# Exploring substitutions in an antibody Fv against a tetratricopeptide repeat protein

The target was a tetratricopeptide repeat protein from Bradyrhizobium.

Target sequence: MALALDDYDRSIRANANRADVFNSRCFTRAIVGRLQEALADCEQSLKMAPNDAYTLDSRALAHLKLGDLDAAIADYDAALNIKPGLDGSLYGRGLAKRKKGDSEGAERDIAAAKAINAGIADVFSHYGVE

Starting Fv, with heavy (HC) and light (LC) chains each numbered sequentially: VH: QVQLVQSGAEVKKPGSSVKVSCKASGGVLLLLRSHWVRQAPGQGLEYLGYIWPLIGYANYNEKFKGRVTITADKSTSTAYMELSSLRSEDTAVYYCARQNTHSSYDGEEYWGQGTMVTVSS VL: DVVMTQSPLSLPVTLGQPASISCRSSQSLVDSDGDTSLYWFQQRPGQSPRRLIYKVSNRDSGVPDRFSGSGSGTDFTLKISRVEAEDVGVYYCMQSTPTLWTFGQGTKLEIK

This is the structural model for those sequences.
Amino acid sequence: MALALDDYDRSIRANANRADVFNSRCFTRAIVGRLQEALADCEQSLKMAPNDAYTLDSRALAHLKLGDLDAAIADYDAALNIKPGLDGSLYGRGLAKRKKGDSEGAERDIAAAKAINAGIADVFSHYGVE
Amino acid sequence: QVQLVQSGAEVKKPGSSVKVSCKASGGVLLLLRSHWVRQAPGQGLEYLGYIWPLIGYANYNEKFKGRVTITADKSTSTAYMELSSLRSEDTAVYYCARQNTHSSYDGEEYWGQGTMVTVSS
Amino acid sequence: DVVMTQSPLSLPVTLGQPASISCRSSQSLVDSDGDTSLYWFQQRPGQSPRRLIYKVSNRDSGVPDRFSGSGSGTDFTLKISRVEAEDVGVYYCMQSTPTLWTFGQGTKLEIK
Repeated sequence: MALALDDYDRSIRANANRADVFNSRCFTRAIVGRLQEALADCEQSLKMAPNDAYTLDSRALAHLKLGDLDAAIADYDAALNIKPGLDGSLYGRGLAKRKKGDSEGAERDIAAAKAINAGIADVFSHYGVE
Repeated sequence: QVQLVQSGAEVKKPGSSVKVSCKASGGVLLLLRSHWVRQAPGQGLEYLGYIWPLIGYANYNEKFKGRVTITADKSTSTAYMELSSLRSEDTAVYYCARQNTHSSYDGEEYWGQGTMVTVSS
Repeated sequence: DVVMTQSPLSLPVTLGQPASISCRSSQSLVDSDGDTSLYWFQQRPGQSPRRLIYKVSNRDSGVPDRFSGSGSGTDFTLKISRVEAEDVGVYYCMQSTPTLWTFGQGTKLEIK
């Protein structure tokens, strides 16, 4: 954890004009549970590159882990409007829908994600989200 | 610049194991999947599998079922590939490669220098 | 299991002439987004592989524009518009679906 974030901090100090580096730090922070810092990084990344599906997916993951389920679904929807086959967004949206009691929508999204990547549930388990 | 440096050449007997290391420096390392590829003398490239060090998730080519283990040490930015029950046909140069994930940018890709593993009786 | 088949496996070319290498997959590489995870690699003698082309037709940084990739579905082509001495080596296509790699057999390019 600390080594990856140190590398991103160093990269941003050297080149603060790269949206992808802010997204990478957002995603890493979301995975390791530094969720408010992740949101700030994703906001910065989206300010620089507004319609990036991967950054929207990263912000959605941060929202999902915060329990902000409507915000997570909105960001996953936005990511999937740009890139409909993004397995992480389908799976994450499915988890958010399940937590909201939309069992039918959840199962549809989860099945679609697994059809793209059979290992996606294991990946999310490693993110610490179930 | 990201550099991948692999451990040195090894000579092994059939039935033994080998563990090849791949240390990365310079750049953002934990989001890169660490892939392993081998090349027998005069042959093409053959894929073994990968690890995503940030989350510890590994996945393998089914051909190597039960013989390959890929691990990572996040504190040293080093990935490892261990191949067990070695046979003469496992004689090859083993490469590590790292590829970016979760980005709209084209994946940056880096390769180690290769590690020769010779399996002989 | 995706099988990647290259042709030709040996490609002698006169300096300055074009070269064309075909790669065929056993199943479509197009995902639900219309993206195709098909890549081309070059391995010069005694060196590690180097990626030339990502996602069918996109050149990596530093790759000369005489290299181009094309194709869709199951059929893909790498072209070199004018072969130079430094282009000697083995060329591989590779697919990544979703994250595991499969290489073609390789095409050995030689100057004749």

All structures and binding effects here were predicted, and experiments might show something different.

## 1. HC Y105H

The first candidate, HC Y105H in CDR-H3, scored about level with the starting design, which remained the template. Tyr105 had rested against target Asp20, whereas the smaller histidine only grazed it, and HC Leu31 lost contact with target Tyr8. Neither contact appeared to matter much.

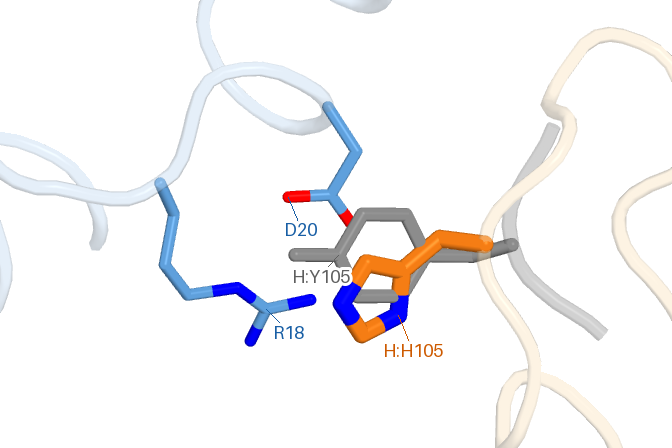
HC Y105H near target Arg18 and Asp20, with the old side chain in gray, the new one in orange and target residues in blue. Dashes in these pictures mark polar contacts in a single prediction; only those that persist from model to model count as bonds in the text.

## 2. HC V28I

In CDR-H1, HC V28I was computed to be neutral and was not kept. Valine had touched target Asp7 and Tyr8, while isoleucine reached only Asp7. The extra carbon apparently found no useful surface on this helix.

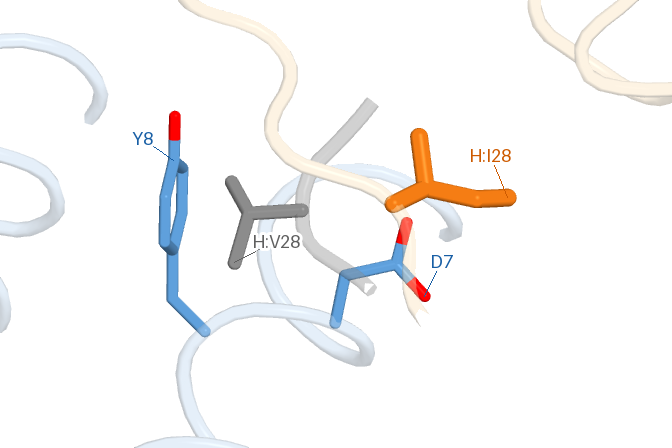
HC V28I beside target Asp7 and Tyr8.

## 3. HC L54E

HC L54E, in CDR-H2, came out far behind in the prediction, so the template stood. Leucine had lain against target Thr28 and Ile31; glutamate left both and touched Met1 instead. A carboxylate is costly to remove from water, and this largely nonpolar patch probably offered it little in return.

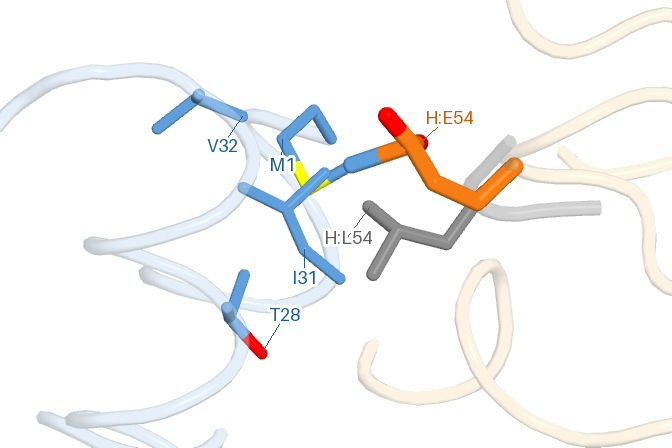
HC L54E with target Met1, Thr28, Ile31 and Val32.

## 4. LC D33R

The CDR-L1 charge reversal LC D33R scored below the template and was dropped. Asp33 had nestled against the target loop from Lys83 to Gly85, forming a salt bridge with Lys83 and a hydrogen bond to the Gly85 backbone. Arginine traded all this for contact with target Leu86, probably because a long, positive side chain was a poor partner for the lysine. A new salt bridge between HC Glu108 and target Arg18 did not make up the difference.

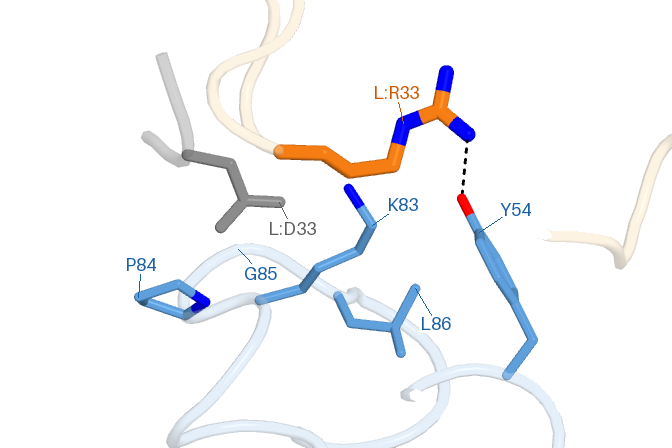
LC D33R with target Tyr54 and the loop from Lys83 to Leu86.

## 5. HC H102I

With HC H102I in CDR-H3, the prediction hardly moved, and the template kept its histidine. His102 had contacted target Phe27, Tyr54 and Asp57, with hydrogen bonds involving Asn23, Tyr54, Asp57 and Ser58. Isoleucine gave up those bonds and sat against target Ser24 and Phe27, while HC Leu54 also reached Phe27. Nonpolar contact may have offset the loss: interface hydrogen bonds replace bonds to water, so their net value can be small.

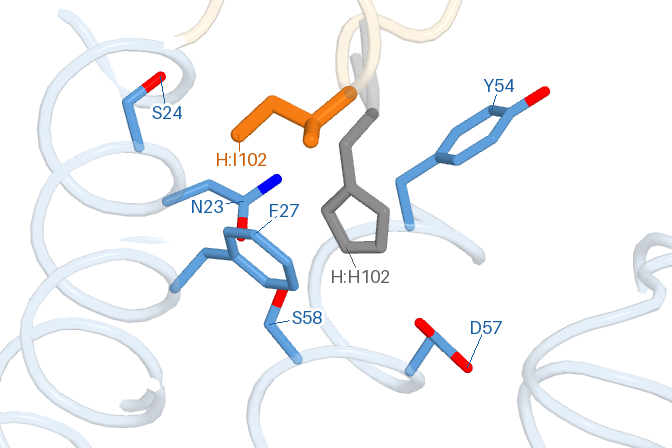
HC H102I among target Asn23, Ser24, Phe27, Tyr54, Asp57 and Ser58.

## 6. HC N100K

HC N100K, also in CDR-H3, scored above the template and was carried forward. Asparagine had made no lasting contact with the target. The longer, positive lysine formed a salt bridge with target Asp20, and HC Ser103 gained a hydrogen bond to the same residue. These gains seemingly outweighed both the nearby positive charge of target Arg18 and the loss of contact between HC Leu31 and target Tyr8.

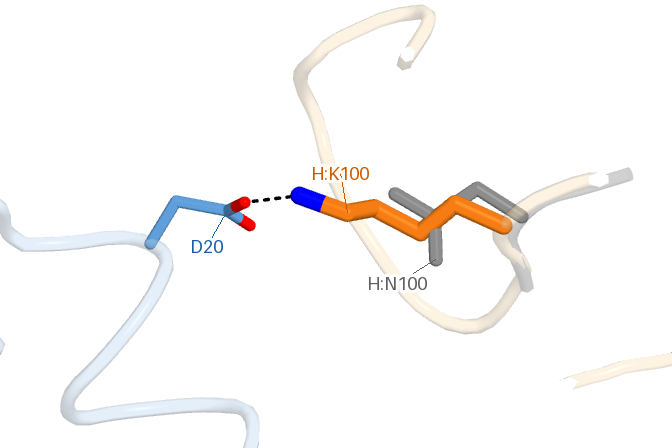
HC N100K beside target Asp20.

## 7. LC S32T

The CDR-L1 substitution LC S32T roughly tied with the new template and was set aside. Serine had only brushed target Gly85 and Ile116, and threonine made fuller contact with Gly85 alone. Elsewhere, HC Leu31 regained target Tyr8 and HC Leu54 lost target Met1, a reshuffling with no clear net effect.

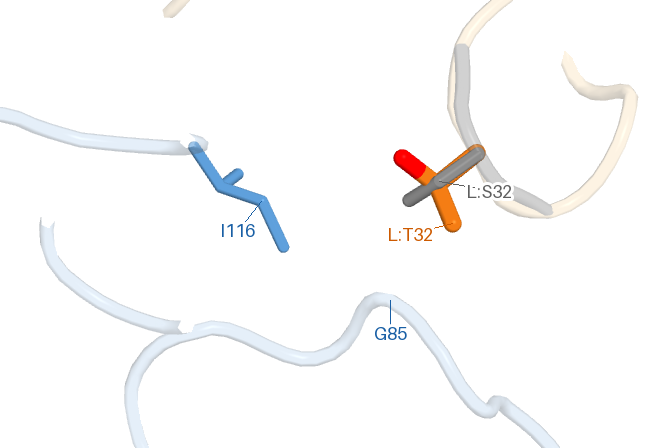
LC S32T near target Gly85 and Ile116.

## 8. LC S32L

At the same position, LC S32L came out ahead in the prediction and joined HC N100K in the template. Leucine settled against both target Gly85 and Ile116, and HC Leu54 gained contact with target Phe27. The comparison with serine and threonine suggested that reach mattered: a longer nonpolar side chain could cover the hydrophobic surface of Ile116.

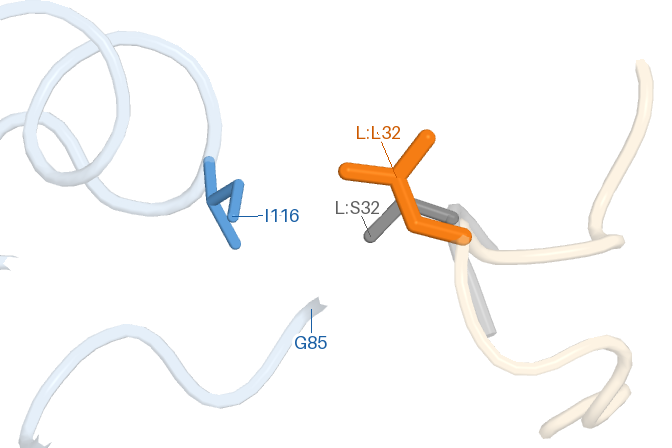
LC S32L with target Gly85 and Ile116.

## 9. HC L54I

HC L54I, in CDR-H2, was computed to be unfavorable, and leucine stayed. Isoleucine held on to target Thr28 and Ile31 but exchanged Phe27 for Met1. Framework residue HC Lys74 lost its own contact with Met1, while HC Leu31 picked up target Tyr8. Since the two isomers are similarly hydrophobic, shape was the likely cause, with branching nearer the backbone fitting this patch less well.

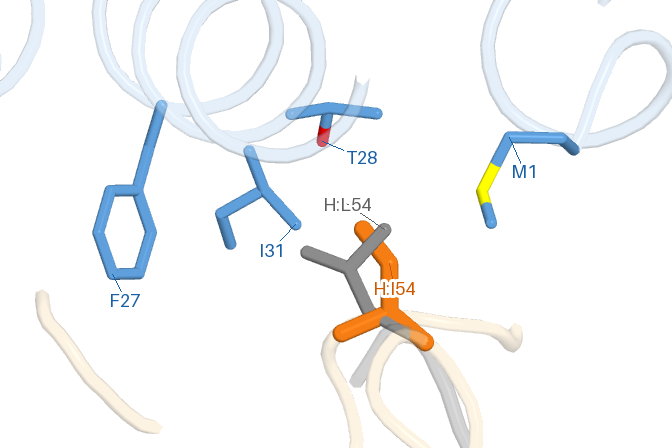
HC L54I among target Met1, Phe27, Thr28 and Ile31.

## 10. LC D35P

The candidate carrying LC D35P in CDR-L1 scored far below the template and was discarded. Asp35 had formed a salt bridge with target Lys83, which proline scarcely reached. Proline also restricts the backbone, and the changes spread: HC Leu31 left target Ser24 and Phe27 for Ala4, and HC Val28 lost target Tyr8. New backbone hydrogen bonds from LC Leu32 and Asp33 to the target loop did not compensate. Both the missing charge and a shifted fit may have contributed.

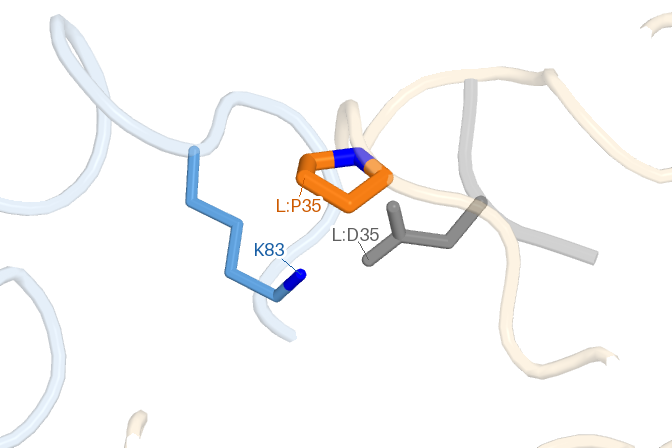
LC D35P beside target Lys83.

## 11. HC I55N

In CDR-H2, HC I55N fell far behind in the prediction, leaving the template unchanged. Ile55 had fitted against target Ile31, His126 and Tyr127, with a backbone hydrogen bond to His126. The candidate could not be placed reliably on the target, so its contacts were unknown. A polar amide was plausibly a poor replacement among these aliphatic and aromatic side chains.

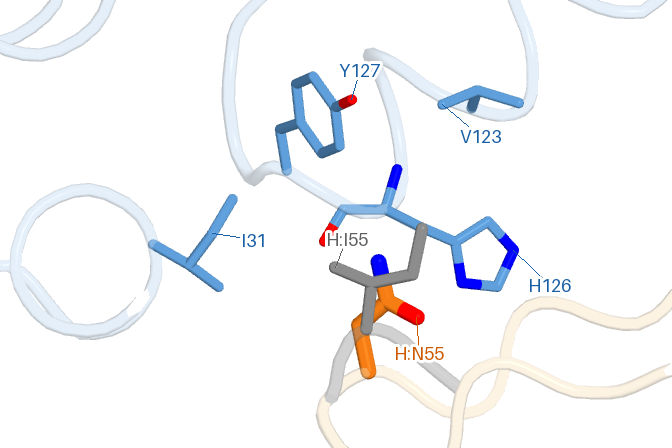
HC I55N laid onto the template's pose, with target Ile31, Val123, His126 and Tyr127.

## 12. HC L54H

Next door, HC L54H was computed to be strongly unfavorable and was not adopted. Leucine had covered target Phe27, Thr28 and Ile31, but with histidine the modelled complex was too uncertain to interpret. A flat, polar ring probably supplied neither the shape nor the hydrophobicity suited to this site, in line with the glutamate and isoleucine results.

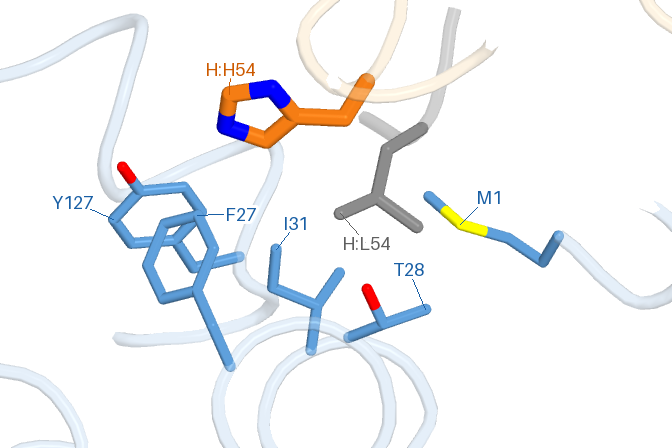
HC L54H with target Met1, Phe27, Thr28, Ile31 and Tyr127.

## 13. HC G27R

HC G27R, in CDR-H1, scored on a par with the template and was not retained. Glycine had only skimmed target Asp7, while arginine formed a salt bridge with it. HC Val28 gained target Leu3 and Ala4 but lost Tyr8, and HC Leu30 reached target Met1. The new charge pair may have merely repaid the cost of immobilizing and partly dehydrating a flexible side chain.

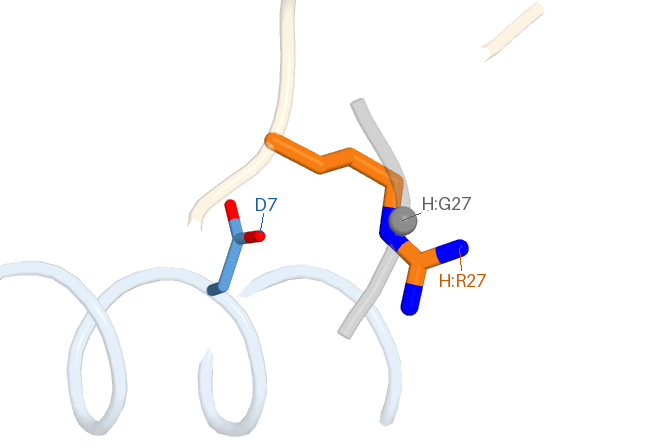
HC G27R near target Asp7, with the template laid onto the candidate's pose.

## 14. HC L29Y

The prediction was essentially unchanged by HC L29Y in CDR-H1, so the template stayed as it was. Neither leucine nor tyrosine engaged the target consistently, which probably left the larger ring little to contribute. HC Leu31 recovered its contact with target Tyr8, without evident benefit.

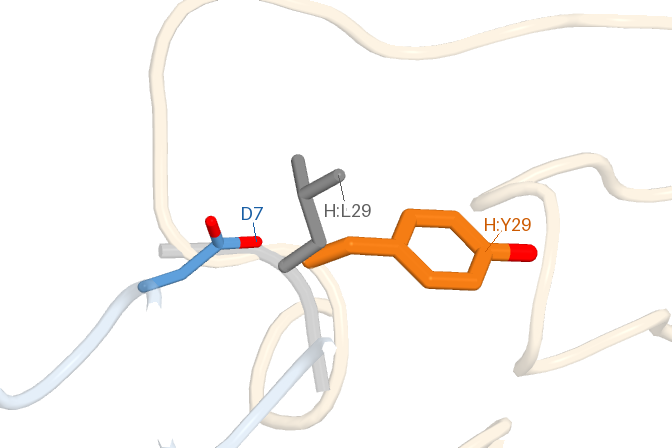
HC L29Y shown with target Asp7.

## 15. LC D33K

LC D33K, in CDR-L1, scored far below the template and was rejected. It removed the carboxylate that had paired with target Lys83 and accepted a hydrogen bond from the Gly85 backbone. No dependable arrangement of the complex emerged, so new contacts could not be read. Together with the arginine result, this suggested that positive charge was poorly tolerated here.

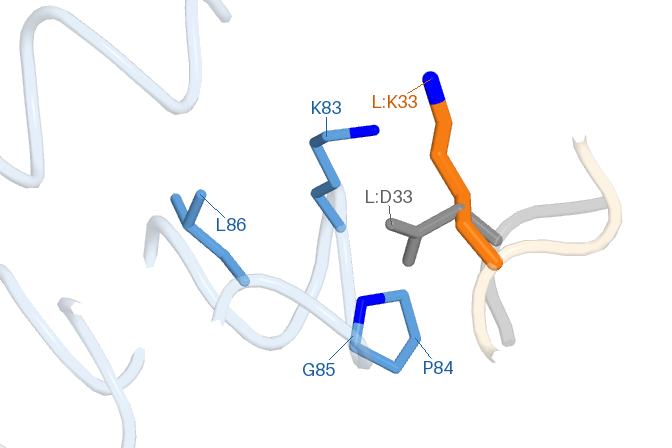
LC D33K laid onto the template's pose, with target Lys83, Pro84, Gly85 and Leu86.

## The final design and what the predictions favored

The best design combined HC N100K/LC S32L. It came out far ahead of the starting Fv in the prediction, and its interface was modelled with confidence.

Final sequence: VH: QVQLVQSGAEVKKPGSSVKVSCKASGGVLLLLRSHWVRQAPGQGLEYLGYIWPLIGYANYNEKFKGRVTITADKSTSTAYMELSSLRSEDTAVYYCARQKTHSSYDGEEYWGQGTMVTVSS VL: DVVMTQSPLSLPVTLGQPASISCRSSQSLVDLDGDTSLYWFQQRPGQSPRRLIYKVSNRDSGVPDRFSGSGSGTDFTLKISRVEAEDVGVYYCMQSTPTLWTFGQGTKLEIK

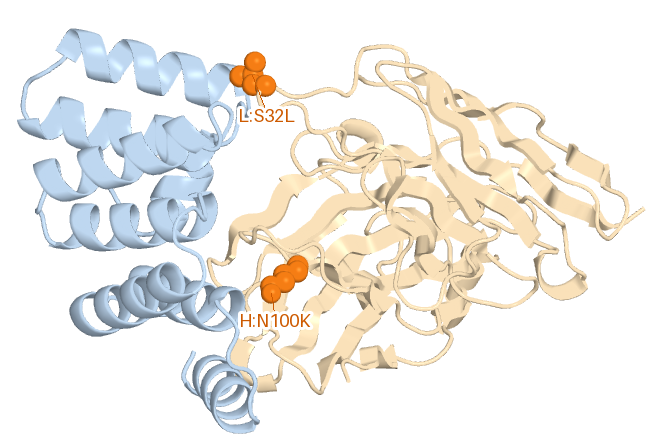
The final complex, with the target in pale blue, the binder in pale orange and the side chains of HC N100K/LC S32L as orange spheres.

The predictions favored aliphatic side chains in CDR-H2: HC Leu54 against target Phe27, Thr28 and Ile31, and HC Ile55 against target Ile31, His126 and Tyr127. They also favored acidic residues at LC 33 and 35, facing target Lys83. The gains came from positions that had made little contact, through a positive side chain at HC 100 for target Asp20 and a sufficiently long nonpolar one at LC 32 for target Gly85 and Ile116.

HC Leu31, Trp52 and Tyr57 also lined the modelled interface but were never varied. HC 27, 28, 29, 102 and 105 each tolerated the substitution tried without benefiting, even when a salt bridge appeared or hydrogen bonds vanished. By these predictions, the changes to avoid were polar or charged residues in the HC 54–55 patch, even the shape change to isoleucine at HC 54, positive charge at LC 33 and proline at LC 35.